# Shaping a Minibinder for a Twin-Arginine Translocation Pathway Signal Protein

A tryptophan set in a loop, near a helical stretch rich in nonpolar residues, is a landmark of the target, a twin-arginine translocation pathway signal protein from Burkholderiales. The binder is a 64-residue minibinder with two helices.

Target sequence: MTSKYALERSRRSFLKTSAASLALVAAGGWVASHFADQGAKALYPEARILGAQAQTLLARLADAILDGMLPTELQARQAEIVRVVATAEASLQALPPHIQKETQDLLVMLGVAPTRALLIGQWTGWAQASREQVNETLQALRTSSVGLRRAVYMGLRDLVASCYYASPTTWAQIGYPGPLLRGPGVEV

Starting binder sequence: SEEEEKRKFEEMERKFYEAVDELKAEVEAEADGDEDEEDIEEKREDKEAELLAKFIAEYAKEAQ

All structures and effects on binding are computational judgements of a predicted interface, not measurements. Each step alters the running best, beginning with the starting design, which cannot be placed reliably on the target.

## 1. K6L

The first substitution exchanges Lys6, on binder helix 1 and without defined partners, for leucine. K6L tends to leave predicted binding alone. The added nonpolar surface produces no settled binding mode, and the starting design stays.

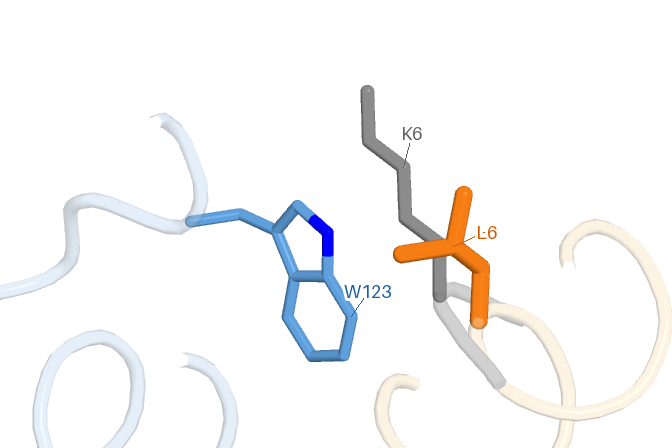
K6L near target Trp123, with the old side chain in gray, the new one in orange and the target in blue. Only one of the repeated predictions is pictured each time, with dashes for its possible hydrogen bonds; some don't hold up in repeat predictions, and the text doesn't count them.

## 2. E2Q+E38N+E42K

This step neutralizes binder Glu2 on helix 1 and Glu38 on helix 2, and reverses the charge of Glu42; none has assignable contacts. With E2Q+E38N+E42K, the modelled complex seems about as tightly bound as before. Its placement remains uncertain, suggesting that this shift in charge is insufficient, and it is dropped.

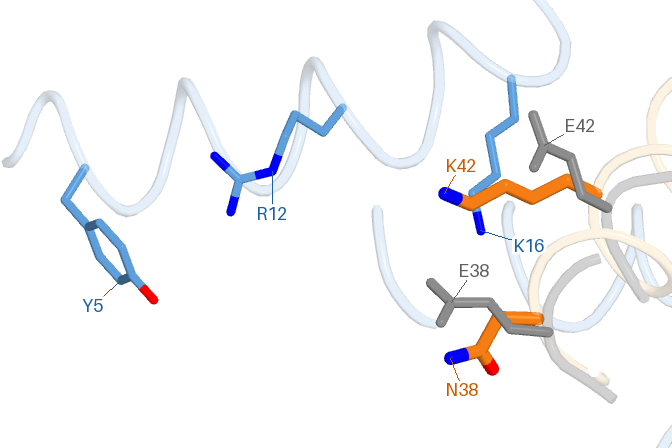
E42K and E38N with target Tyr5, Arg12 and Lys16.

## 3. E5M+L52F

Binder Glu5 on helix 1 becomes methionine and Leu52 on helix 2 becomes phenylalanine, again with no defined contacts beforehand. Against the target, the variant is predicted to perform better than the running best, which it replaces.

A definite binding mode emerges. Met5 lies against target Trp30 and Phe35, while Phe52 nestles among target Ser21, Met109, Leu118 and Leu119. Flexible methionine suits aromatic faces, and a phenyl ring can bury more nonpolar surface than leucine. Either or both may explain the gain.

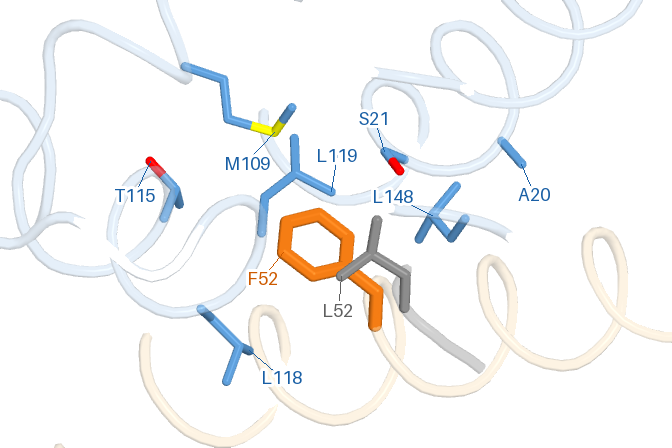
L52F with target Ser21, Met109, Leu118 and Leu119.

## 4. E41F+E42Y

Aromatic residues replace Glu41 and Glu42 on binder helix 2, which form salt bridges with target Arg150 and Lys16, respectively. Predicted binding with E41F+E42Y worsens. The binder no longer adopts a reliable position, perhaps because one or both charge pairs help orient it, and the glutamates are retained.

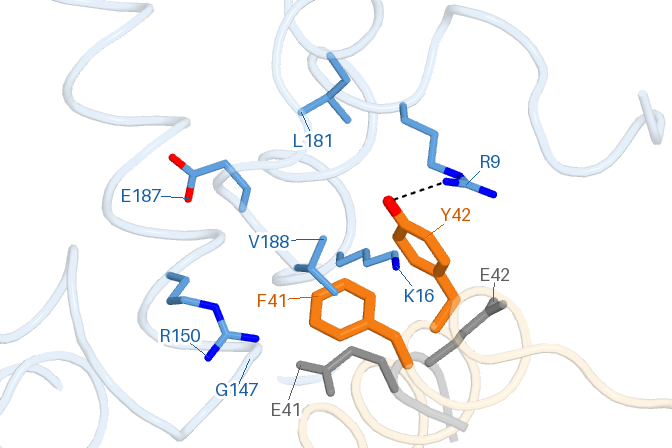
E41F and E42Y with target Arg9, Lys16 and Arg150.

## 5. K6R

Binder Lys6 now rests against target Trp123. Consider K6R, which tends to improve computed binding and is carried forward.

Arg6 keeps the same partner, and its flat guanidinium group plausibly suits the indole ring better than lysine does. Other contacts also shift, so the cause may not be purely local. Binder Ala60 reaches target Ala27, while binder Met5 leaves target Trp30 and binder Glu38 and Glu42 lose their salt bridges to target Arg9 and Lys16.

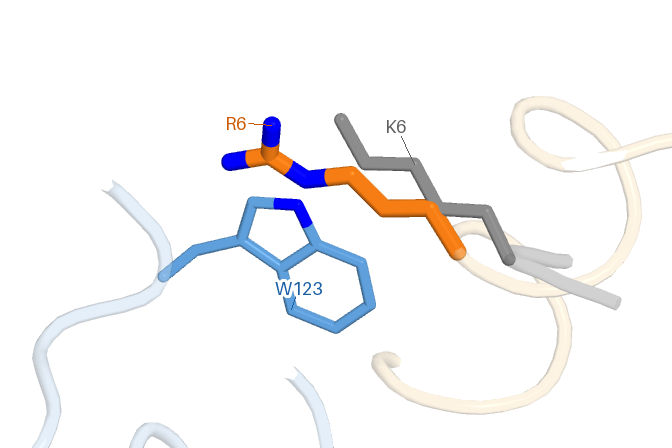
K6R beside target Trp123.

## 6. R6K+E45F+F52L

Two reversions remove binder Arg6, beside target Trp123, and Phe52, against target Met109, Leu118 and Leu119. Binder Glu45, which meets target Gly147 from helix 2, also becomes phenylalanine. With R6K+E45F+F52L, the modelled complex seems far more loosely bound.

The defined binding mode disappears, and the variant is discarded. Undoing the arginine probably contributes, but losing the ring at 52 or adding bulk at 45 could matter as well.

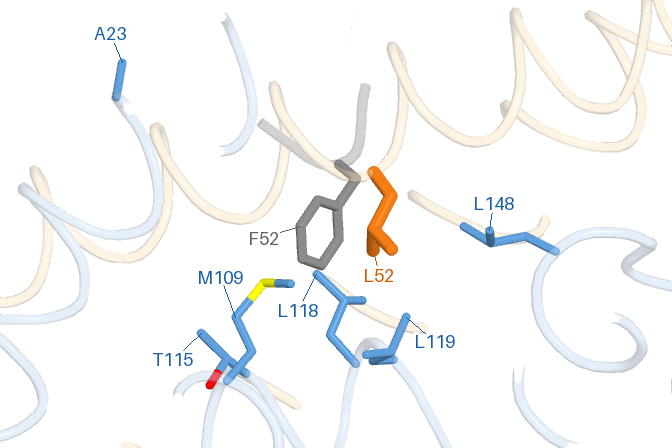
F52L with target Met109, Leu118, Leu119 and Leu148.

## 7. M5L+A53W+A57W

Leucine replaces binder Met5, a neighbor of target Phe35. On helix 2, tryptophans replace Ala53, which grazes target Ala19 and Ala23, and Ala57, which grazes target Ala26. The variant is predicted to perform worse than the running best and is set aside.

Leu5 meets target Trp30 and Phe35, Trp53 covers target Ser21, Leu24 and Met109, and Trp57 reaches target Leu24 and Ala27. These richer contacts do not explain the loss, although large rings might hinder a close approach between helices.

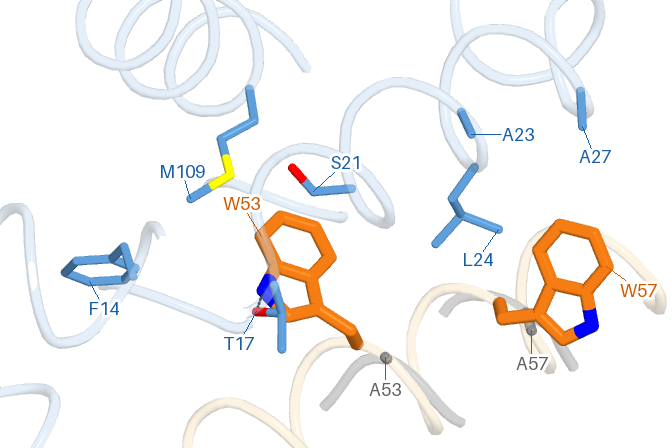
A53W and A57W with target Ser21, Leu24, Ala27 and Met109.

## 8. Y17H+R44N+E45L

On binder helix 1, Tyr17 lies against target Val146 and Arg149 and hydrogen-bonds to the latter. On helix 2, Arg44 sits near the like charge of target Arg150, and Glu45 touches target Gly147. Computed binding with Y17H+R44N+E45L worsens, so none of these is kept.

His17 retains only the hydrogen bond, Asn44 has no stable partner, and Leu45 meets target Lys16, Gly147 and Leu148. Binder Glu2 gains target Trp123 and binder Glu13 pairs with target Arg149, but binder Phe9 and Glu13 withdraw from target Ala117 and Leu118, respectively. Lost packing along helix 1 may outweigh the gains.

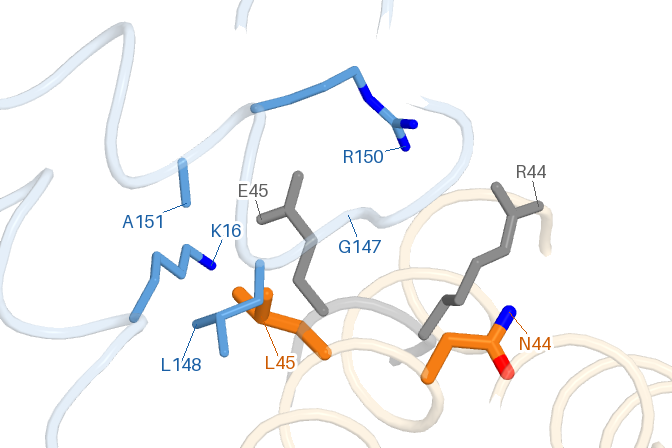
E45L and R44N with target Lys16, Gly147, Leu148 and Arg150.

## 9. F9I+E45I

Isoleucine replaces both binder Phe9, which contacts target Pro114, Ala117, Leu118 and Trp123 from helix 1, and binder Glu45, beside target Gly147. This pair tends to improve predicted binding and becomes the running best.

Ile9 keeps the same partners, and Ile45 reaches target Lys16, Gly147 and Leu148. Binder Glu2 gains a hydrogen bond to target Trp123, while binder Met12 leaves target Leu118. Covering Leu148 with a nonpolar group may help, but leucine makes the same contacts in the unsuccessful step 8, so the accompanying substitutions or the side chain's shape probably matter.

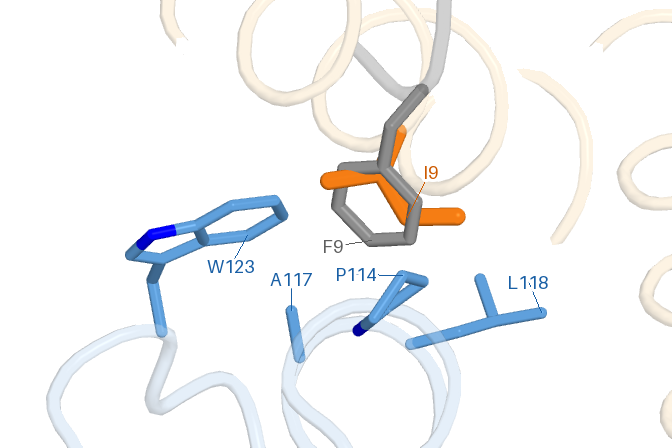
F9I with target Pro114, Ala117, Leu118 and Trp123.

## 10. E13V+Y17L+A63N

Binder Glu13 touches target Leu118 and forms a salt bridge with Arg149. Binder Tyr17 engages that arginine and target Val146, and Ala63, near the end of helix 2, meets target Trp30. With E13V+Y17L+A63N, the modelled complex seems more tightly bound, and all three are adopted.

Val13 sits against target Ala117 and Leu118, Leu17 only brushes its predecessor's partners, and Asn63 stays with Trp30. Helix 1 adjusts: Met5 gains target Trp123 as Glu2 loses it, Ile9 trades target Ala117 for Ala113, and Met12 reaches target Pro114. A better nonpolar fit may more than repay the lost polar bonds to Arg149, though no substitution is isolated.

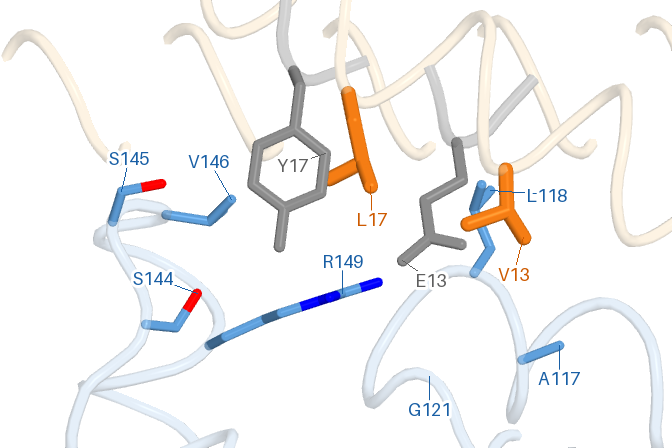
E13V and Y17L with target Ala117, Leu118, Val146 and Arg149.

## 11. I45A+Y59I

Two side chains on binder helix 2 shrink: Ile45, which covers target Gly147 and Leu148, and Tyr59, which contacts target Phe35 and Pro114. Against the target, the variant is predicted to perform far worse than the running best, and it is rejected.

Ala45 merely skims target Ser13 and Thr17, and Ile59 keeps Pro114 but loses Phe35. Although binder Phe55 reaches target Leu118, the contacts just gained by binder Met5, Ile9 and Met12 disappear. Removing support at two distant points likely loosens the whole interface, in unknown shares.

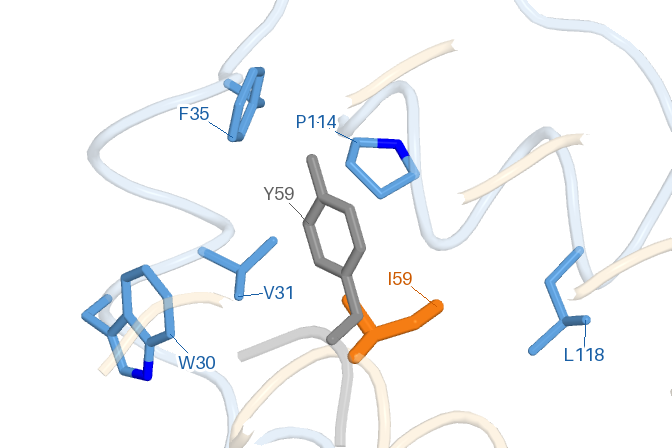
Y59I with target Trp30, Phe35 and Pro114.

## 12. F16W+R44M

Binder Phe16, on helix 1 against target Leu118, becomes tryptophan, and binder Arg44, near target Arg150, becomes methionine. Predicted binding with F16W+R44M holds, leaving the running best unchanged.

Trp16 adds target Val146, Met44 removes the like-charge pairing without finding a partner, and helix 2 picks up contacts with target Ala20, Thr115 and Leu148. The contacts do not explain why these apparent benefits yield no gain.

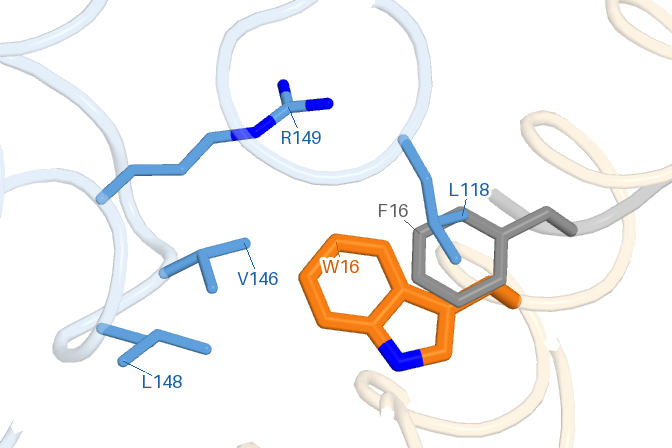
F16W with target Leu118, Val146, Leu148 and Arg149.

## 13. E3A

Glu3, near the start of binder helix 1, has no lasting contact with the target. Consider E3A, which tends to leave computed binding alone. Ala3 is equally unengaged, as expected of a position outside the interface, and the substitution is not retained.

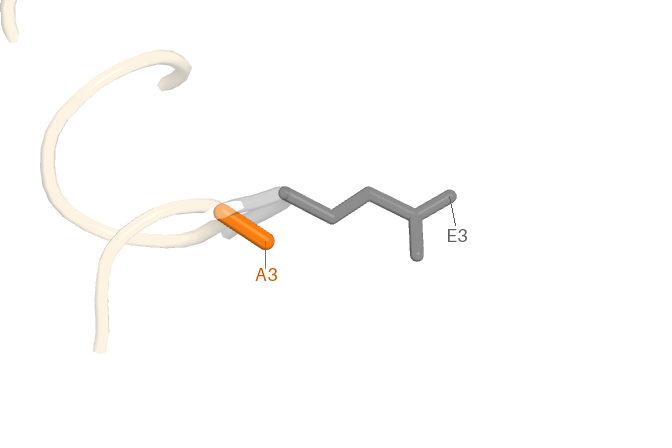
E3A, with no target residue near enough to be drawn.

## 14. L17T+F52M

Threonine replaces binder Leu17, in glancing contact with target Val146 and Arg149, and methionine replaces binder Phe52, seated among target Ser21, Met109, Leu118 and Leu119. With L17T+F52M, the modelled complex seems more loosely bound, and the running best stands.

Thr17 has no persistent partner. Met52 keeps both leucines and adds target Leu148, but loses Ser21 and Met109. A rigid ring probably fills this site better, consistent with steps 3 and 6, although the threonine may share responsibility.

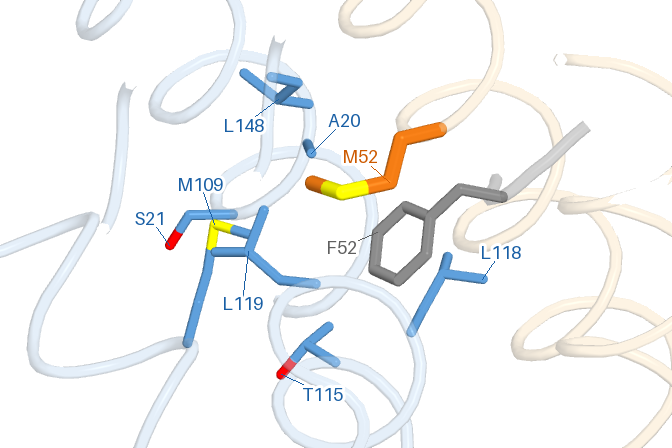
F52M with target Ser21, Met109, Leu118, Leu119 and Leu148.

## 15. E42D+Y59F

Binder Glu42, now without a stable partner, is shortened to aspartate, and binder Tyr59, against target Phe35 and Pro114, loses its hydroxyl. The variant is predicted to perform on par with the running best and is not adopted.

Asp42 grazes target Arg9, and binder Met5 slips from target Trp123. Phe59 preserves the tyrosine's contacts, suggesting that the hydroxyl is dispensable.

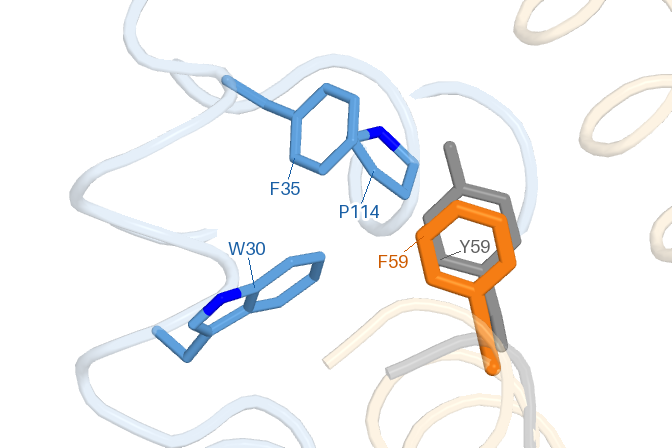
Y59F with target Trp30, Phe35 and Pro114.

## 16. D21E+Y59F

The same change to binder Tyr59, beside target Phe35 and Pro114, now accompanies a lengthening of Asp21, an unengaged residue on binder helix 1. Computed binding with D21E+Y59F holds, and the running best remains.

Glu21 just reaches target Ser145, while Phe59 keeps Pro114 and exchanges Phe35 for target Val31. Binder Met5 and Ile9 lose target Trp123 and Ala113, respectively. The ring at 59 appears able to shift among nonpolar neighbors at little cost.

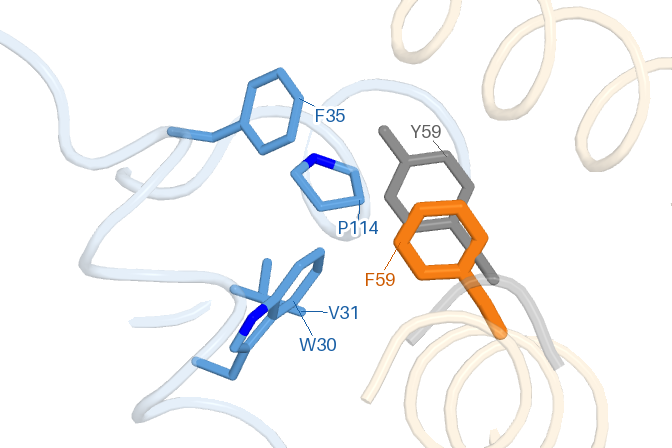
Y59F with target Trp30, Val31, Phe35 and Pro114.

## 17. E62D

Glu62, near the end of binder helix 2, makes no consistent target contact. Shortening it through E62D tends to leave predicted binding alone. Asp62 keeps the charge and likewise finds no partner, which probably accounts for the result, and the glutamate stays.

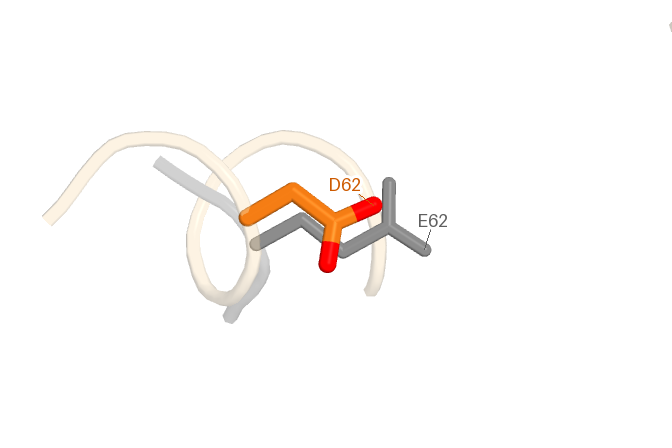
E62D, with no target residue within drawing range.

## The final design and what the target favors

The best design overall is that of step 10, carrying E5M+K6R+F9I+E13V+Y17L+E45I+L52F+A63N. It is predicted to bind far better than the starting design, with a confidently modelled interface.

Final binder sequence: SEEEMRRKIEEMVRKFLEAVDELKAEVEAEADGDEDEEDIEEKRIDKEAELFAKFIAEYAKENQ

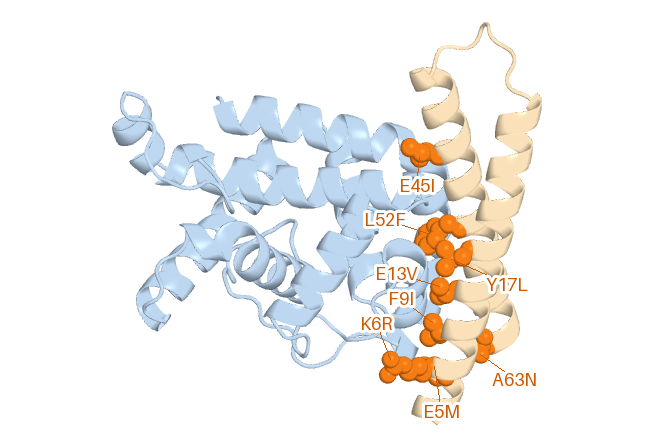
The final complex, with the target in pale blue, the binder in pale orange and side chains that differ from the start as orange spheres.

The predictions favor a largely nonpolar binder face centered on target Pro114 and Leu118. On helix 1, Ile9, Met12, Val13 and Phe16 cover this patch, while Met5 and Arg6 meet target Trp123. Arginine over lysine at position 6 is the only gain traced to a single substitution; the other preferences are inferred from combinations.

On helix 2, the predictions favor phenylalanine at 52 against target Met109, Leu118 and Leu119, isoleucine at 45 over target Gly147 and Leu148, and tyrosine or phenylalanine at 59 beside target Pro114. Polar contacts complete the modelled interface, with binder Glu41 pairing with target Arg150 and the untested Glu48 hydrogen-bonding to the backbone of target Gly147 and Leu148.

The predictions argue against shrinking binder positions 45 and 59 together, and against combinations that remove the ring at 52, place tryptophans at 53 and 57, or exchange the glutamates at 41 and 42 for aromatics. Changes at unengaged positions such as 3 and 62 are expected to do little, and a well-fitted nonpolar side chain appears to count for more than extra contact alone.